# Shaping a nanobody against a RelE/ParE family toxin

A tryptophan sits on a helix of the target, a bacterial RelE/ParE family toxin from a type II toxin-antitoxin system, with a lysine as its neighbour. The site extends from there across tyrosine-bearing strands to a loop carrying an isoleucine and an arginine. The binder is a nanobody (VHH). Every structure and outcome described here is a computational prediction, and none comes from an experiment.

Target sequence: MRIIWSPLAVDRASEIADYIAQDKPSAAEKWIDTVFSKVEQLKSSPEIGRIVPEIKDSQFRELIYGNYRIIYRIETKQISILTIRHGKQILPINEIRLQA

Starting nanobody: QVQLQESGGGLVQAGGSLRLSCTTSGFTSNISLLSWFRQAPGEEREFVGAINVEDDKTYYADSVKGRFTISRDNAKNTFYLQMNSLKTEDTAVYYCAAEAYDEDLAEYGFVDEYWGQGTQVTVSS

Predicted complex (target, then binder):
């Protein structure tokens, strides 16, 4: 099962990494590497993320890495990485559903 | 030093029950997630279930949902996997895992991952 990153997810990852890099570039590199490693686990374990509570649809799941939520959707032949949000941010459910 | 130790594994007949324990020690920062994984011979490690420590909500892989239950006892620094209605396909080495906030990088939301040594569960027909 392959991993597909949406443009929004790429943009969010870059924004978070840039934010961290303003203070500590090496921490930003570690964050990026860890996020990619966590996402790679989905290839063999798509259910490792819990159902997104706000959406309550078993296709929409989240990997929780510390304070970050990596939102993804399980599809027939692929897993789509939809966005990455800080845990205290309001999740834009309508926007996420439209990407699906 | 951080340690996770599983216990409670063994041999059980199909349809039976078993409770695994994972005792945590040595953590200097808050644990954010407690998880169970399993690995059968020749297979990749598989997610079983987890409890999010911040809201105490649990979730499970579809293959075990309704049969397995995760709970914890904070006073004993222990969390459990109650396995009911066991099937032969549940035979595996079971690992507990924890994520805890990084001592130096917690302000950026970093967690570190820690693993136990594993305990064998064998379900006979």
């Amino acid at each position: 099962m392959r991993i597909i990153w949406s443009p929004l997810a790429v943009d969010r990852a870059s924004e978070i990494a840039d934010y961290i890099a303003q203070d500590k570039p090496s921490a930003a590199e570690k964050w990026i590497d860890t996020v990619f490693s966590k996402v790679e686990q989905l290839k063999s374990s798509p259910e490792i993320g819990r159902i997104v509570p706000e959406i309550k649809d078993s296709q929409f799941r989240e990997l929780i890495y510390g304070n970050y939520r990596i939102i993804y959707r399980i599809e027939t032949k692929q897993i789509s990485i939809l966005t990455i949000r800080h845990g205290k941010q309001i999740l834009p459910i309508n926007e996420i559903r439209l990407q699906a | 030093q951080v340690q996770l130790q599983e216990s409670g594994g063994g041999l059980v007949q199909a349809g039976g029950s078993l409770r695994l324990s994972c005792t945590t020690s040595g953590f200097t920062s808050n644990i954010s997630l407690l998880s169970w994984f399993r690995q059968a011979p020749g297979e990749e490690r598989e997610f079983v279930g987890a409890i999010n420590v911040e809201d105490d909500k649990t979730y499970y892989a579809d293959s075990v949902k309704g049969r397995f239950t995760i709970s914890r006892d904070n006073a004993k620094n222990t969390f459990y996997l109650q396995m009911n209605s066991l099937k032969t396909e549940d035979t595996a080495v079971y690992y507990c895992a924890a994520e805890a906030y990084d001592e130096d990088l917690a302000e950026y939301g970093f967690v570190d991952e820690y693993w136990g040594q594993g305990t064998q569960v064998t379900v006979s027909s």

Residues are numbered sequentially along each chain, without an antibody numbering scheme. Each mutant is made from the running best, initially the starting nanobody, and compared with it.

## CDR3 and the target's helices

What does E113->Y do in the binder's CDR3? The mutant scores below the running best, so E113 stays. The glutamate forms a salt bridge with K38 on a target helix, while the tyrosine mutant has no reliably predicted pose. The replacement both removes a negative charge and adds a bulky ring, and either could be responsible.

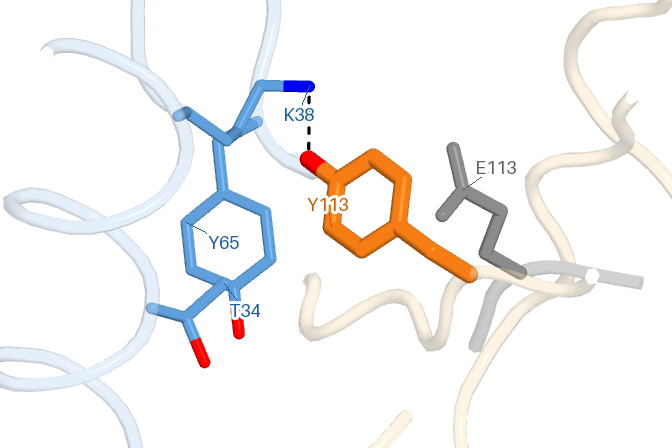
E113->Y is shown with target T34, K38 and Y65, the old side chain in gray, the new one in orange and the target's residues in blue. Throughout, dashed lines are the polar contacts of just the one model drawn; some don't hold up in repeat predictions, and the text doesn't count them.

How does F110->W fare, a little earlier in the same loop? It scores below the running best and is dropped. Binder F110 rests against target A27, K30 and the tryptophan, W31, where a methyl group, a lysine's hydrocarbon stem and an indole ring can offer a nonpolar surface. Tryptophan has suitable chemistry but is larger, so it may crowd this patch, although the mutant's placement is too uncertain to show a clash.

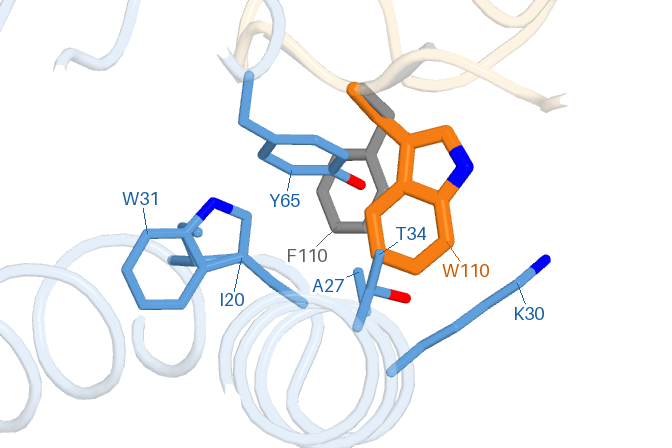
F110->W is shown with target I20, A27, K30, W31, T34 and Y65.

What follows from Y108->R, also in CDR3? The mutant scores below the running best, which keeps its tyrosine. Binder Y108 lies against target I20 and D23, hydrogen-bonds to D23, and makes a backbone hydrogen bond to target Y68. Arginine could in principle pair with D23, but no dependable pose emerges. A flexible, charged chain is probably a poor substitute for a flat ring with a polar tip.

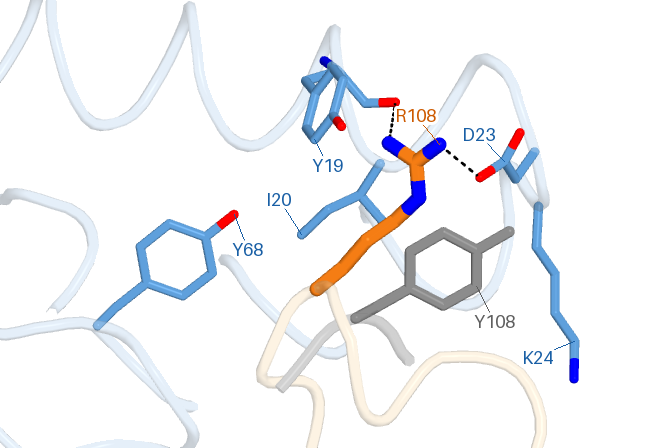
Y108->R appears beside target Y19, I20, D23, K24 and Y68.

## CDR2 at the target's loop, CDR3 near target K30

In CDR2, what is the effect of Y59->D? This replacement scores below the running best and is set aside. Binder Y59 hydrogen-bonds to the backbone of target I48 and covers G49 and R50 in the same target loop. Aspartate's charge might suit R50, but its side chain is likely too short to do the tyrosine's work. Where the mutant would sit remains unclear.

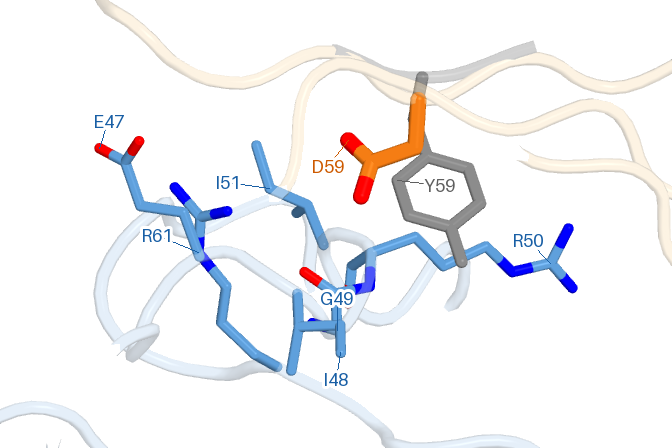
Y59->D is laid onto the earlier design's pose, with target E47, I48, G49, R50, I51 and R61.

Back in CDR3, how does D102->S compare? It scores above the running best and takes its place, so S102 is carried forward. Binder D102 forms a salt bridge with target K30, whereas the small, neutral serine makes no lasting contact with the target. These contacts do not explain the gain. One possibility is that the bridge repays too little of the cost of drawing charged groups out of water.

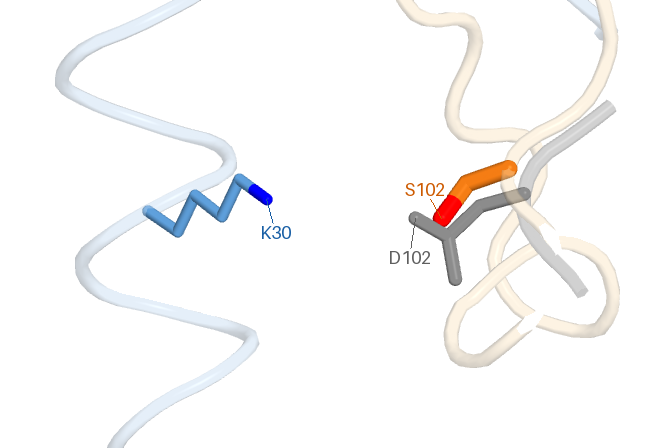
D102->S is shown next to target K30.

With S102 in place, what does F110->Y do? The mutant scores far below the running best, and F110 remains. In this background the binder's phenylalanine presses against target K30 and W31, while the tyrosine version cannot be placed with confidence. Only a hydroxyl is added, but it lengthens the side chain and needs a hydrogen-bond partner if buried. Together with the tryptophan result, this suggests a nonpolar patch with little spare room.

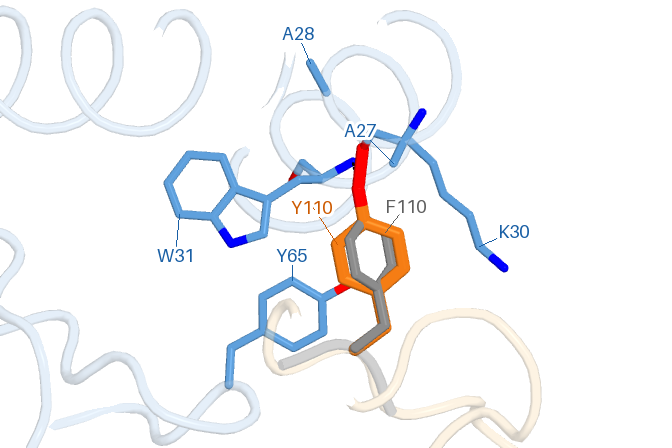
F110->Y appears with target A27, A28, K30, W31 and Y65.

Where does Y59->T in CDR2 land? It scores below the running best and is not kept. Binder Y59 still reaches the backbone of target I48 and lies over G49 and R50, but the mutant gives no trustworthy pose. Threonine retains a hydroxyl, though much closer to its own backbone. A hydroxyl alone therefore seems insufficient without the reach and surface of the ring.

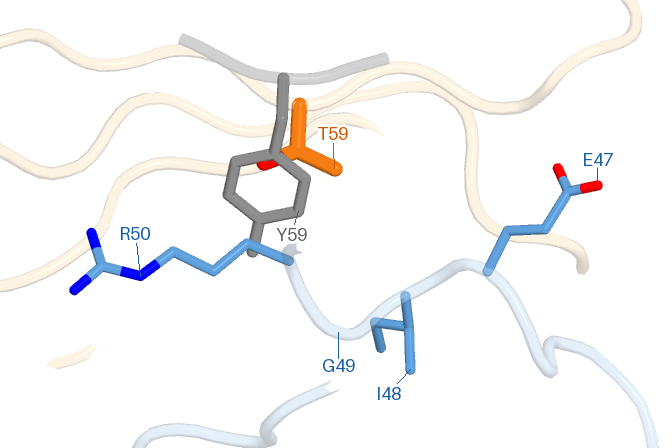
Y59->T is shown with target E47, I48, G49 and R50.

## The middle of CDR3 and binder position 59

What comes of L105->S in CDR3? The mutant scores about level with the running best, which retains L105. The leucine leans on target K30, and the serine has no steady partner. Elsewhere, binder F110 gains contact with target Y65, while binder V111 loses its backbone hydrogen bond to Y65 and binder E113 loses its salt bridge with target K38. These shifts may offset one another, or the leucine may simply contribute little.

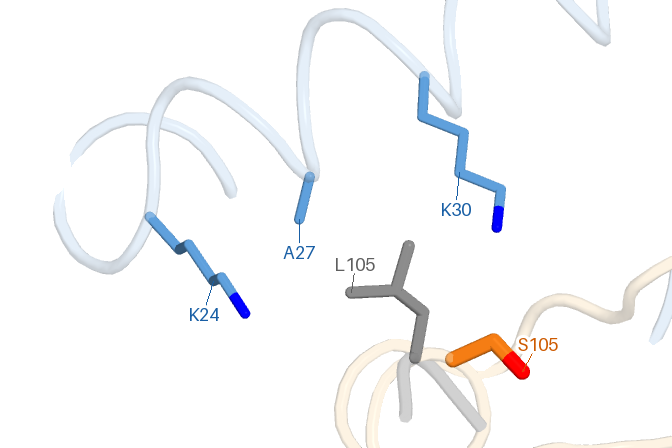
L105->S appears near target K24, A27 and K30.

How does the same loop respond to Y108->E? The result scores far below the running best, so the tyrosine stays. Binder Y108 now spreads across target I20, D23, K24 and A27, keeping its hydrogen bonds to target D23 and Y68. Glutamate removes the ring and could bring a negative charge close to D23, though the mutant's pose is unresolved. Since replacements of both charges fall short, loss of the ring is a plausible shared cause.

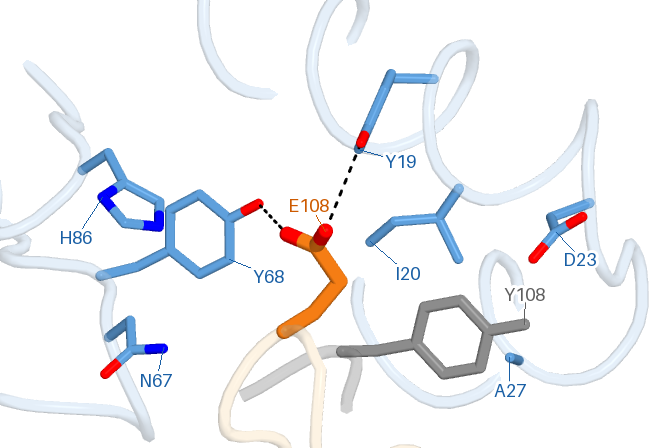
Y108->E is shown among target Y19, I20, D23, A27, N67, Y68 and H86.

One position along, what does G109->K bring? It scores far below the running best and is discarded. Binder G109 only grazes target Y65, G66, N67 and Y68, a turn and the strand ends it joins. The lysine mutant has no convincing placement. Glycine can fit tight spaces and adopt backbone angles that other residues resist, so it may matter more than its light contact suggests.

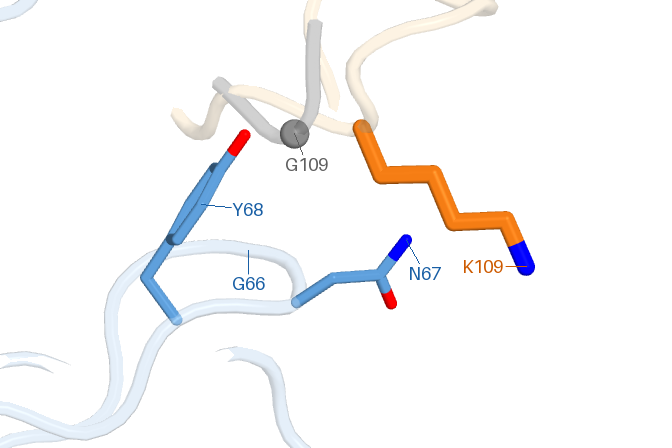
G109->K appears with target G66, N67 and Y68.

Returning to CDR2, how does Y59->R perform? This mutant scores below the running best, leaving Y59 in place. The tyrosine's hydrogen bond to the target I48 backbone and its packing over G49 and R50 give way to an uncertain pose. Arginine has ample length, but its charge may be unwelcome beside target R50. Acidic, small polar and basic replacements all score lower, which points to the hydroxyl-bearing ring as the useful feature.

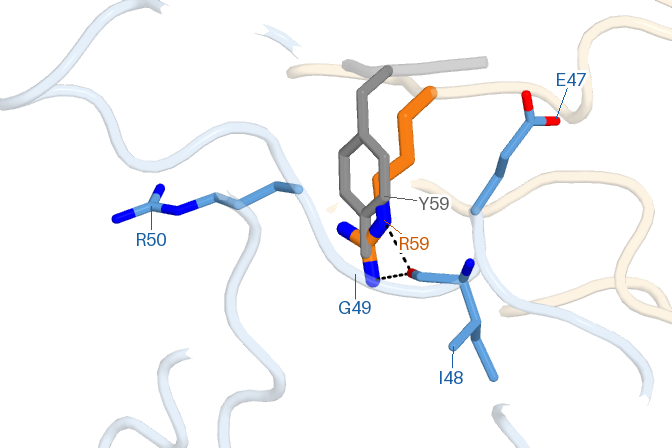
Y59->R is shown beside target E47, I48, G49 and R50.

And what about G109->Y in CDR3? It scores far below the running best, which keeps G109. The glycine skims the target from Y65 to Y68, and with tyrosine the prediction settles on no clear arrangement. Lysine and tyrosine differ greatly in chemistry yet fare alike. The likelier problem is thus added bulk or lost backbone freedom.

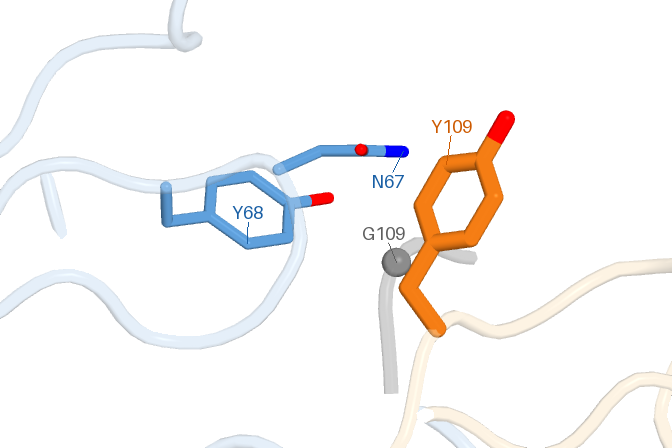
G109->Y is laid onto the earlier design's pose, beside target N67 and Y68.

## The target's strands and the neighbouring helix

What happens with V111->T in CDR3? The mutant scores above the running best and succeeds it, adding T111 to S102. Binder V111 contacts target Y65 and G66 and makes a backbone hydrogen bond to Y65. Threonine keeps the packing without that bond, and the salt bridge from binder E113 to target K38 also disappears. The contacts leave the improvement unexplained, although swapping a methyl for a hydroxyl may suit a partly exposed position.

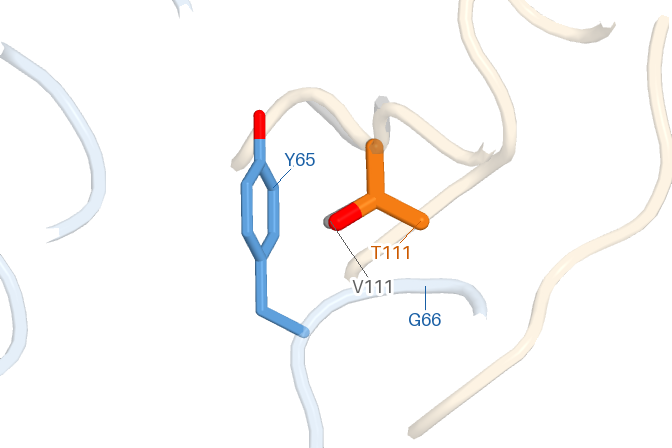
V111->T appears with target Y65 and G66.

In CDR2, what does N52->I change? It scores above the running best, and I52 is carried forward too. Binder N52 scarcely brushes target R50 and I64, whereas isoleucine settles against both. Binder Y59 also gains packing against target I48. A branched hydrocarbon suits I64 and the nonpolar stem of R50, so better hydrophobic contact is a reasonable explanation.

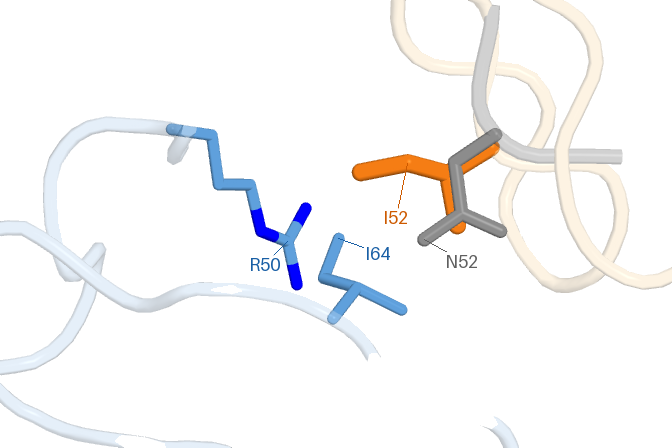
N52->I is shown with target R50 and I64.

How does F110->I in CDR3 turn out? This mutant scores above the running best and replaces it. Binder F110 here touches target I20, A27, K30 and W31. Isoleucine gives up I20 but keeps the rest, and binder Y108 gains contact with target K24. Set beside the tryptophan and tyrosine mutants, made in earlier backgrounds, this suggests that the patch prefers a compact nonpolar side chain and needs no aromatic ring.

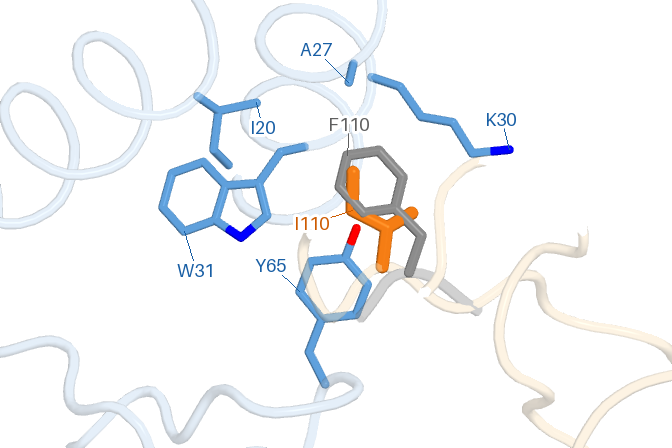
F110->I appears among target I20, A27, K30, W31 and Y65.

With I52 and I110 now in the binder, what does the reversal T111->V do? It scores below the running best, so T111 stays. The threonine rests on target G66 in this background, while valine touches both Y65 and G66. The extra contact brings no advantage, and the contacts again do not explain the ranking. The preference for threonine nevertheless holds in both backgrounds.

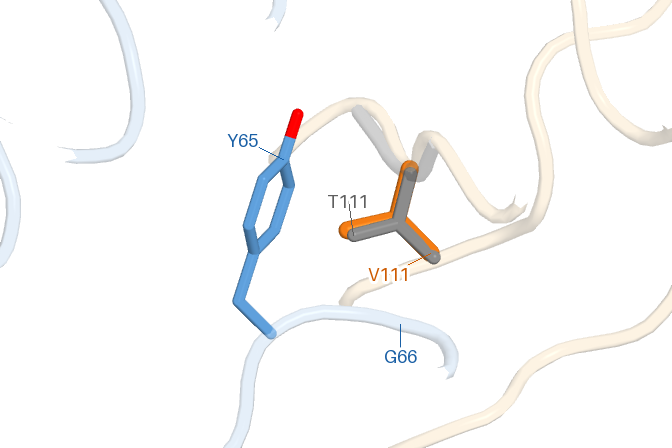
T111->V is shown next to target Y65 and G66.

## The whole interface

The best design overall is N52->I/D102->S/F110->I/V111->T. It scores far above the starting nanobody, and its interface is predicted with confidence.

Final nanobody: QVQLQESGGGLVQAGGSLRLSCTTSGFTSNISLLSWFRQAPGEEREFVGAIIVEDDKTYYADSVKGRFTISRDNAKNTFYLQMNSLKTEDTAVYYCAAEAYSEDLAEYGITDEYWGQGTQVTVSS

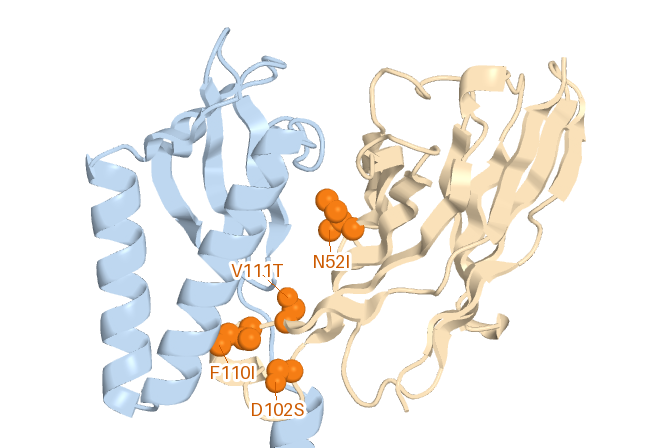
The whole final complex is shown with the target in pale blue, the binder in pale orange and the side chains that differ from the start as orange spheres.

At the target's helices, the predictions favor a tyrosine at binder position 108, lying across target I20, D23, K24 and A27 and hydrogen-bonding to D23. They also favor a compact hydrophobic residue, isoleucine, at 110 against target A27, K30 and W31. At the target's turn they favor glycine at 109, whose backbone hydrogen-bonds to that of target N67 in the final model, and threonine at 111 beside target G66. In CDR2 the preferred pair is I52, against target R50 and I64, and Y59, along the target loop from I48 to R50.

Other contacts support the final model but are not probed by any mutant. Binder framework residues F37 and F47 meet target I48, and binder E54, D55, E99 and D112 form salt bridges with target K88, R50, K38 and K30, respectively. Not every salt bridge appears necessary. Serine is preferred to aspartate at binder position 102, and although glutamate scores above tyrosine at 113, its bridge is absent from the best design. Position 105 accepts leucine or serine about equally.

The predictions argue against bulky side chains at binder position 109, rings larger than phenylalanine's at 110, charged residues at 108, and charged or small polar residues at 59. Overall, they favor keeping Y59, Y108 and G109 and accompanying them with nonpolar side chains of modest size at 52 and 110.